Student: The surface this antibody Fv covers is a patch of helices and loops, with aromatic side chains among many acidic ones, on an Immunity protein 30 domain-containing protein from Bacteroidales.

The target sequence is: MNTNEIISKINNANLQSQEDLQKVESDLIIQDNTLIEPLFKLLERFPFFNFGNPGNIVRYLERFANEVYVPLLYDSVRREPTEYNVWMVNRYLNTLDNTEKAEGIMILEEALQKDIDEGVKEWINDFLEEQKDE

The starting Fv is: VH: QVQLVQSGAEVKKPGSSVKVSCKASGGTLTYFVISWVRQAPGQGLEWMGGIYPLTGTTNYAQKFQGRVTITADESTSTAYMELSSLRSEDTAVYYCARSRPFGYGGLNEFYVWGQGTLVTVSS VL: AIRMTQSPSSVSASVGDRVTITCRASQGIDYQLAWYQQKPGRAPKLLISTTDYLKSGVPSRFSGGGSGRGFTLTISSLQLEDFATYYCQQELSSPLTFGQGTKVEIK

The two are predicted to dock like this:
Amino acid sequence: MNTNEIISKINNANLQSQEDLQKVESDLIIQDNTLIEPLFKLLERFPFFNFGNPGNIVRYLERFANEVYVPLLYDSVRREPTEYNVWMVNRYLNTLDNTEKAEGIMILEEALQKDIDEGVKEWINDFLEEQKDE
Amino acid sequence: QVQLVQSGAEVKKPGSSVKVSCKASGGTLTYFVISWVRQAPGQGLEWMGGIYPLTGTTNYAQKFQGRVTITADESTSTAYMELSSLRSEDTAVYYCARSRPFGYGGLNEFYVWGQGTLVTVSS
Amino acid sequence: AIRMTQSPSSVSASVGDRVTITCRASQGIDYQLAWYQQKPGRAPKLLISTTDYLKSGVPSRFSGGGSGRGFTLTISSLQLEDFATYYCQQELSSPLTFGQGTKVEIK
């Protein structure tokens, strides 16, 4: 299956079960930058689906170099804050020195100001408090 | 950061019940799973069960099924664990712990713990 | 239920030593494993989630590894504050289960 076919499959996926997720995950063999945004949009379309902890989608995304991954992660949070993408921001922040965290903290603070799921807001507040305790 | 503050130590007689409270300060319980984990003196950690207040869903370890009841009061941000028909083997420190469930009930690590409540069952 | 087996049950080591603790699951748990540190009289403290992800504020001398059924916690250079009991925990399925613990003692 070529990259364009994989992208189309991701974009058209309707996740009703873990089996549906496994079908998408089975195509994530080769590290390909063009899959990053479709996969973030998959997380955004199914904000309450259990992708695992961390799960193969998150693990695939986090393997990309940060100069590629992080801008697209921040774009994802700007589009639609979800349990997974705000949590992925917090995971990234934990890898940074405190002097490097300003942008990621700002992304979470901006997300908090949006009209979004109350549970996601509570997670963002939780993460922001964790970052203060460092 | 949210803190989990538990009720004080208790001394109980065999056959009685104990109810331990776990209050969240600096946050709410609604969107997080609260679990109860116990530790007998000199022993390891044992998960007893948990509650997800958003859905009202409870899970109990089979060993405690029928003796343990876990509840939450969202208005006071307090979870409770009640253990009945106490025996000397129930002497332990009882911890509450919080996790972030992905979706409506995923299982995850315990990233915040209460200070523990010693329950002593004297024969 | 998924059984978690730690080895060794205890280890005696000196400051500066490398310490490795092993945790095995009775079935595959992918990467869904956490490590906790517990000091006497205190609640457990999360060190590592998802096999190898350090919680904020955990010193970089701690690392995790493995997948499937076999996992490790490594302390690259043991410090005085690291003597404690360490527990692994599977986070795949209910009931959540812990390893029996590994006590790290200063020699």

How are the candidates judged?

Tutor: Structures and binding changes alike come from computer prediction, not from lab measurement. Each candidate is compared with the parent, the best design so far. H: and L: mark the binder's heavy and light chains, numbered sequentially rather than by an antibody scheme; target residues have no prefix.

Student: H:Phe32 rests on Glu122 and Trp123. In CDR-H3, H:Arg100 lies against Trp123 and Phe127 and salt-bridges Asp126 and Glu130, while H:Phe102 touches Asn53, Glu83, Tyr84, Trp87 and Trp123. Does H:F32Y + H:R100Y + H:F102L weaken binding?

Tutor: No, it is predicted to strengthen it, and this becomes the parent. Both tyrosines touch Trp123 and hydrogen-bond to Asp126, while the leucine keeps all three aromatic neighbours. Tyrosine plausibly suits a spot where rings adjoin a carboxylate, though no single mutation can take the credit.

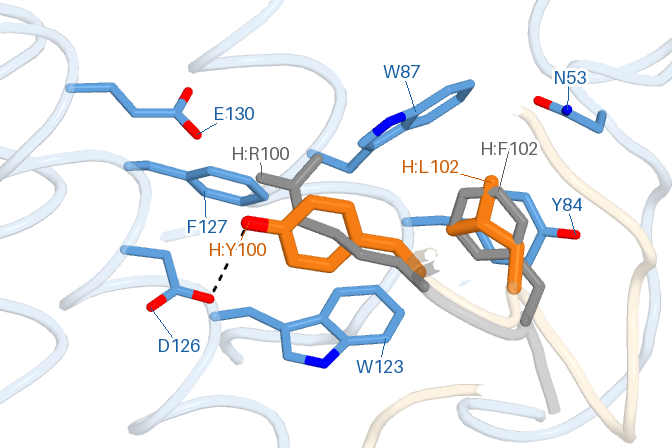
H:F102L and H:R100Y near Trp87, Trp123 and Asp126, with old side chains gray, new ones orange and target residues blue. These views use one predicted model apiece and draw its polar contacts as dashes; the description keeps to bonds found in a majority of the models.

Student: H:Gly103's backbone hydrogen-bonds to Glu83, and H:Glu109 bonds to Asn53. How would you describe the impact of H:G103L + H:E109Y?

Tutor: Strongly negative, the prediction says, so the parent stays. No reliable binding arrangement emerges, leaving no contacts to explain it.

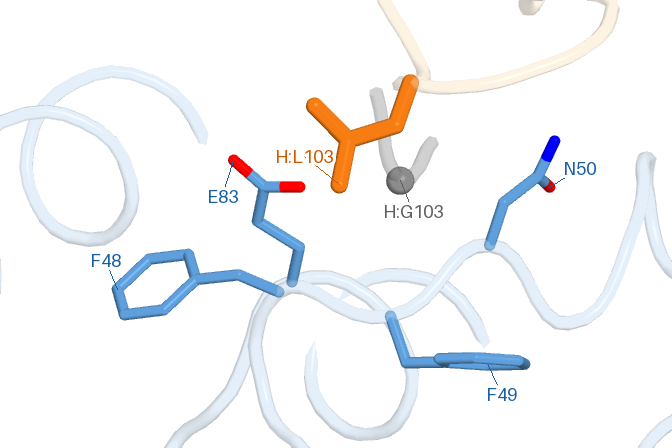
H:G103L near Phe48, Asn50 and Glu83.

Student: In CDR-H1, H:Tyr31 covers Glu118, Gly119 and Glu122, and its backbone bonds to Trp123. H:Glu109 holds Asn53, and L:Lys55 grazes Asn94 and Glu130. Does H:Y31R + H:E109F + L:K55S bring stronger binding?

Tutor: No, modelled binding weakens. H:Arg31 gains a salt bridge to Asp117 but leaves Glu118 and Glu122, H:Phe109 loses the Asn53 bond, and L:Ser55 only brushes Asn94. The new charge pair perhaps cannot repay those losses.

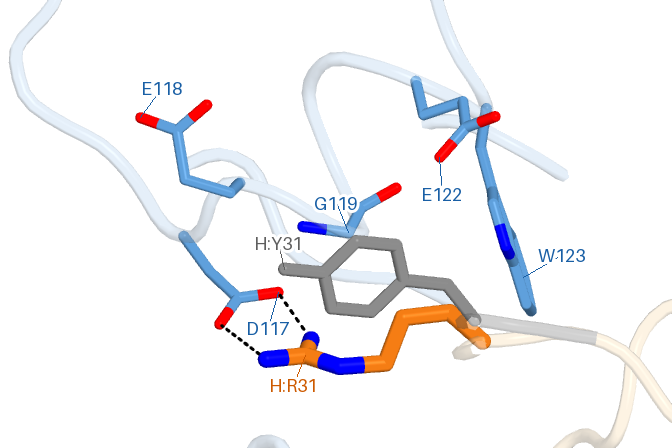
H:Y31R near Asp117, Glu118 and Glu122.

Student: H:Tyr100 bonds to Asp126, H:Leu102 sits among Glu83, Tyr84, Trp87 and Trp123, and H:Glu109 bonds to Asn53. Does H:Y100F + H:L102Y + H:E109Q favour or disfavour binding?

Tutor: It heavily disfavours predicted binding. H:Tyr102 reaches further and bonds to Glu83, but H:Phe100 lacks the hydroxyl for Asp126, H:Gln109 scarcely meets Asn53, and L:Thr50 loses its bond to Arg91. Those polar links may matter more than the added packing.

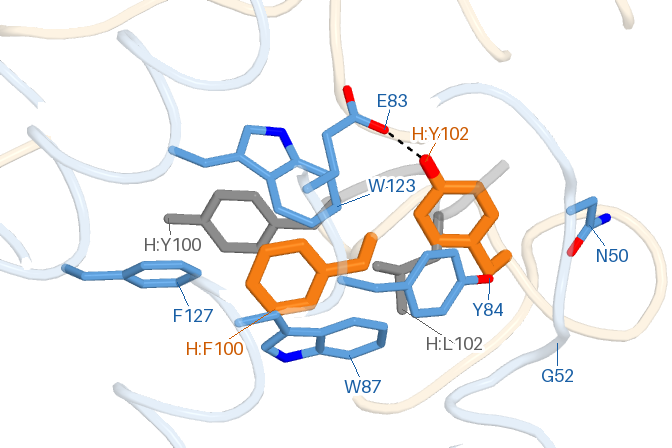
H:L102Y and H:Y100F near Glu83, Trp87, Trp123 and Phe127.

Student: H:Arg98, at the base of CDR-H3, salt-bridges Asp126. Does the H:R98H candidate bind less or more avidly than the parent?

Tutor: Less avidly, as modelled. Histidine makes no lasting target contact, probably because it is too short, and usually uncharged besides.

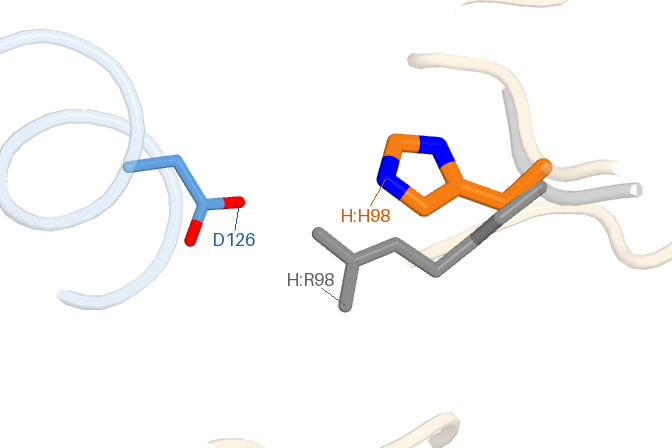
H:R98H near Asp126.

Student: H:Leu29 has no stable target contact, and L:Glu91 in CDR-L3 hydrogen-bonds to Asn53. I only have budget for variants that improve binding. Does H:L29I + L:E91F qualify?

Tutor: It qualifies; predicted binding goes up, making this the parent. L:Phe91 lies against Asn53, while H:Ile29 stays off the target. CDR-H3 gives up hydrogen bonds to Glu83 and Asn53. Removing a negative charge facing an acidic target may help, but so might an indirect effect of the isoleucine.

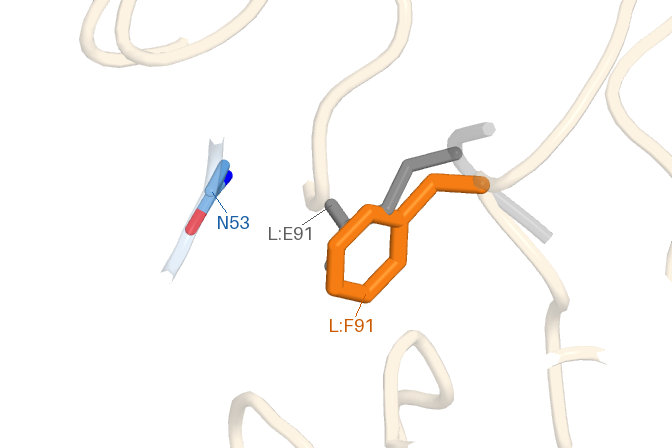
L:E91F near Asn53.

Student: Back to H:Arg98 and its bridge to Asp126: does H:R98F weaken binding?

Tutor: Yes, greatly, in the prediction. Phenylalanine finds no steady partner, and H:Gln1 lets go of Asp133. Like histidine, it points to the salt bridge being important.

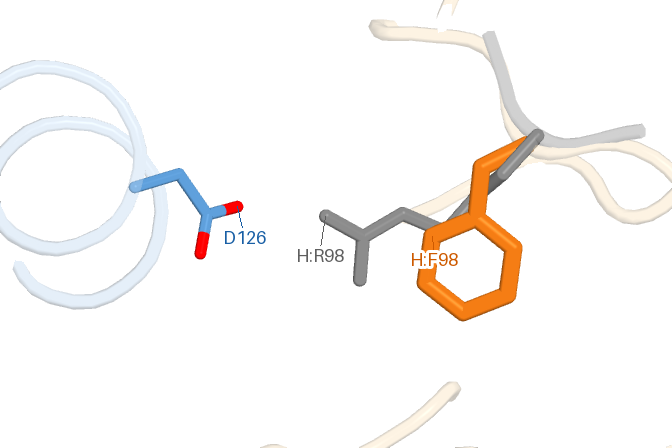
H:R98F near Asp126.

Student: H:Tyr32 touches Trp123 and bonds to Asp126, while L:Leu54's backbone bonds to Asn94. What is the impact of H:Y32R + L:L54V?

Tutor: Most likely very negative, going by the model. The complex is too uncertain to read contacts from, so neither mutation can be singled out.

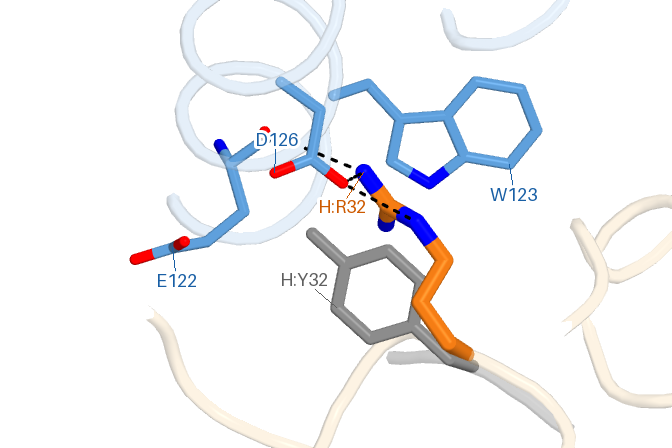
H:Y32R near Glu122, Trp123 and Asp126.

Student: H:Tyr100 engages Trp123, Asp126 and Phe127, H:Asn108 skims Asn53, and L:Phe91 rests on it. Does H:Y100R + H:N108D + L:F91E bind more strongly than the parent?

Tutor: No, computed binding weakens sharply. H:Arg100 regains both salt bridges and L:Glu91 its hydrogen bond, but H:Asp108 holds nothing and H:Tyr32 loses Asp126. Two added carboxylates may be unwelcome near this acidic surface; evidently extra salt bridges guarantee nothing.

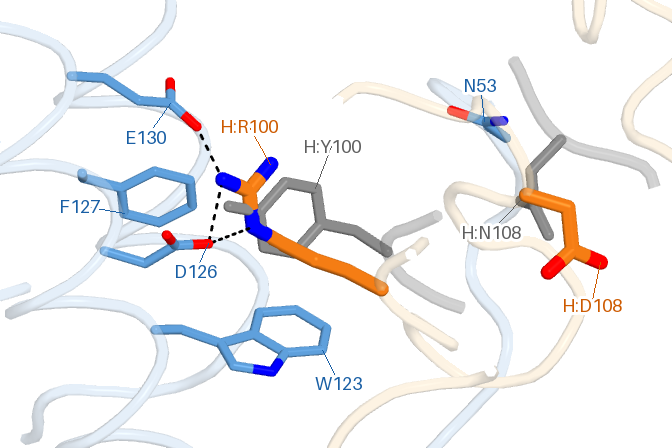
H:Y100R and H:N108D near Asn53, Asp126 and Glu130.

Student: H:Leu102 now touches Asn53, Tyr84, Trp87 and Trp123, and H:Gly103's backbone bonds to Asn50. Comment on whether H:L102V + H:G103H favours binding.

Tutor: It is expected to disfavour it strongly. Valine keeps the aromatic contacts but loses Asn53, and histidine lies against Asn50, Gly52 and Asn53 without the backbone bond. The loop may need glycine's conformational freedom, leucine's reach, or both.

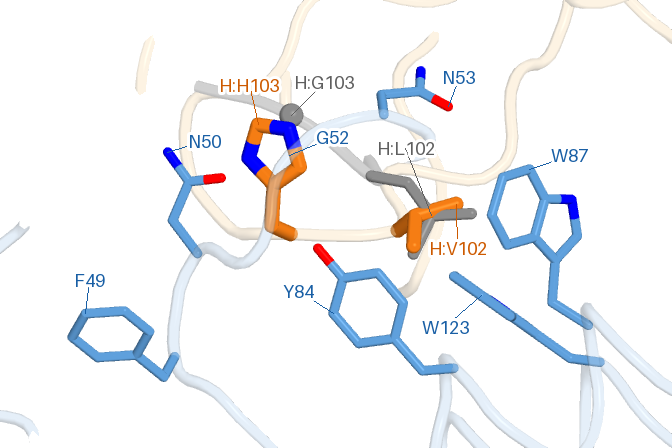
H:L102V and H:G103H near Asn50, Asn53, Tyr84 and Trp87.

Student: L:Tyr53 in CDR-L2 lies against Glu62 and Arg91, hydrogen-bonding to the former. Does L:Y53L bind less or more avidly?

Tutor: About equally, by prediction, so the parent stays. Leucine keeps Arg91, while the Glu62 contact and L:Leu54's bond to Asn94 disappear, suggesting that both are dispensable.

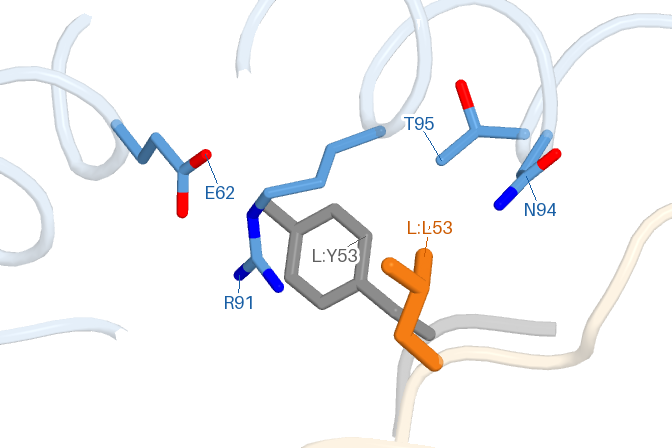
L:Y53L near Glu62, Arg91 and Asn94.

Student: H:Tyr31 still spans Glu118, Gly119 and Glu122. Does H:Y31T earn a place in my budget?

Tutor: It doesn't; predicted binding drops steeply. Threonine touches Gly119 and hydrogen-bonds to Glu122, but loses Glu118 and the backbone bond to Trp123. A small polar group apparently cannot replace the ring's broad coverage.

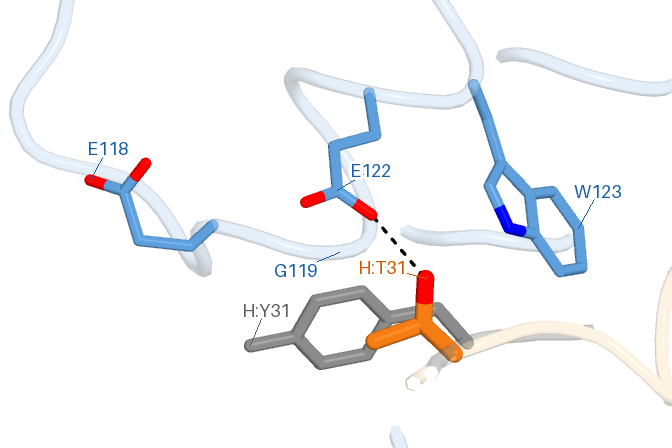
H:Y31T near Glu118, Gly119 and Glu122.

Student: H:Tyr104 in CDR-H3 only brushes Asn50 in the parent. Does H:Y104R weaken binding?

Tutor: No, modelled binding strengthens, and this becomes the parent. Arginine lies against Phe48, H:Gly103 regains its bond to Glu83, and H:Tyr100 adds packing against Asp126. Arginine plausibly suits an aromatic neighbour on a negatively charged protein, even without forming a salt bridge.

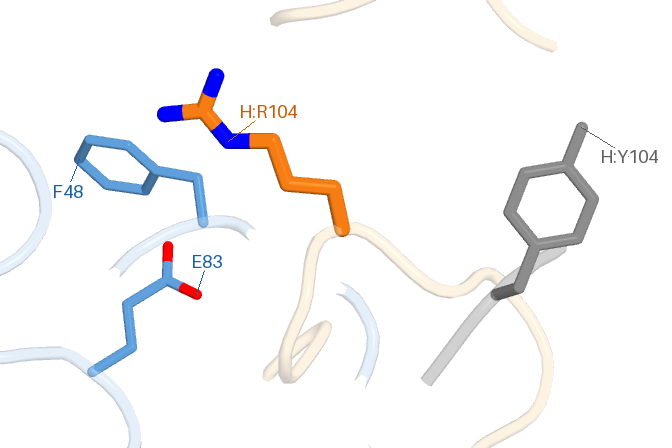
H:Y104R near Phe48 and Glu83, with the old binder laid onto the new pose.

Student: H:Tyr31 covers Glu118, Gly119 and Glu122, and H:Pro101 rests on Trp123. Does H:Y31H + H:P101V bring stronger binding?

Tutor: No, it is predicted to weaken. Histidine loses both glutamates, and valine only grazes Glu83 and Trp123. Thinner packing probably outweighs a new salt bridge from H:Arg104 to Asp117.

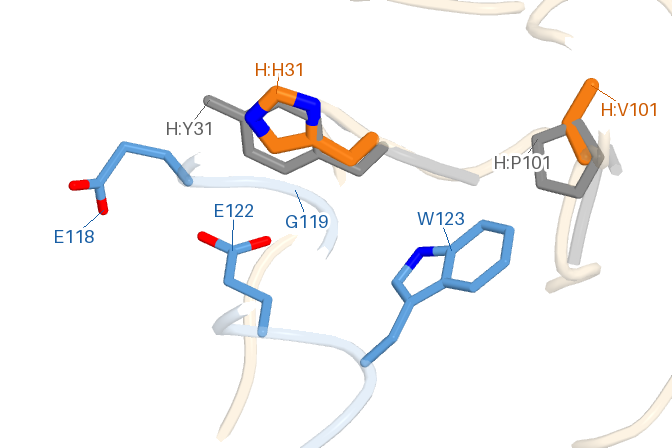
H:Y31H and H:P101V near Glu118, Glu122 and Trp123.

Student: H:Tyr31 has those same contacts, H:Gly103 bonds to Glu83, and L:Thr50 touches Pro54 and bonds to Arg91. How would you describe the impact of H:Y31H + H:G103M + L:T50R?

Tutor: Severely negative, as computed, so it is dropped. The binder finds no dependable placement. Crowding at H:Met103 or repulsion between L:Arg50 and Arg91 is conceivable, but no contacts confirm either.

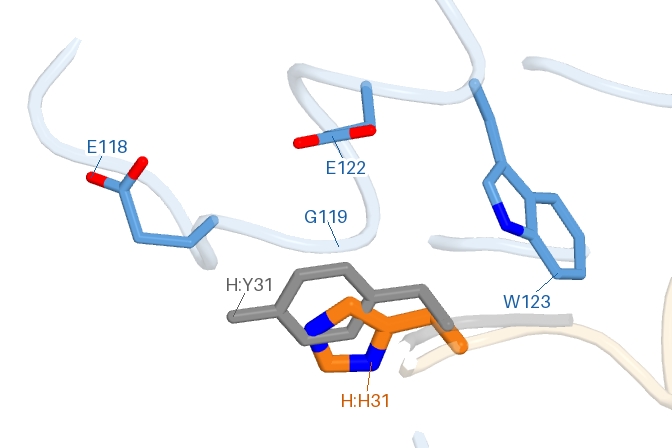
H:Y31H near Glu118, Gly119 and Glu122, with the candidate laid onto the parent's pose.

Student: Which design comes out best overall?

Tutor: The one carrying H:L29I + H:F32Y + H:R100Y + H:F102L + H:Y104R + L:E91F. It is predicted to bind far better than the start, with a confidently modelled interface.

Its sequence is: VH: QVQLVQSGAEVKKPGSSVKVSCKASGGTITYYVISWVRQAPGQGLEWMGGIYPLTGTTNYAQKFQGRVTITADESTSTAYMELSSLRSEDTAVYYCARSYPLGRGGLNEFYVWGQGTLVTVSS VL: AIRMTQSPSSVSASVGDRVTITCRASQGIDYQLAWYQQKPGRAPKLLISTTDYLKSGVPSRFSGGGSGRGFTLTISSLQLEDFATYYCQQFLSSPLTFGQGTKVEIK

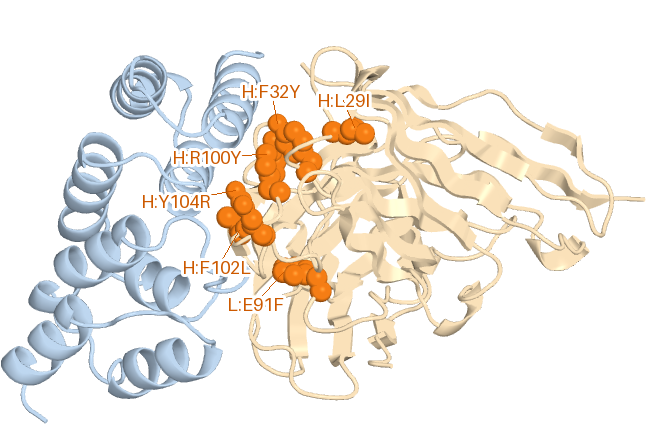
The whole final complex, with the target pale blue, the binder pale orange and the side chains changed from the start as orange spheres.

Student: So what does this target want from a binder?

Tutor: The predictions favour surrounding Trp123 and Asp126 with rings and hydrogen-bond donors. Single mutations give the clearest support to H:Arg98 for its salt bridge to Asp126, H:Tyr31 for broad packing along that helix, and H:Arg104 beside Phe48.

Evidence from combined mutations favours H:Tyr32 and H:Tyr100 for Trp123 and Asp126, H:Pro101 against Trp123, H:Leu102 among the aromatics, and L:Phe91 on Asn53. It also suggests keeping H:Gly103 and H:Glu109 with their hydrogen bonds, since every candidate replacing either fares worse. L:Tyr53, by contrast, tolerates leucine.

The predictions argue against removing the H:Arg98 bridge, shrinking H:Tyr31, adding bulk at H:Gly103, or trading aromatic packing for salt bridges simply because the target is acidic.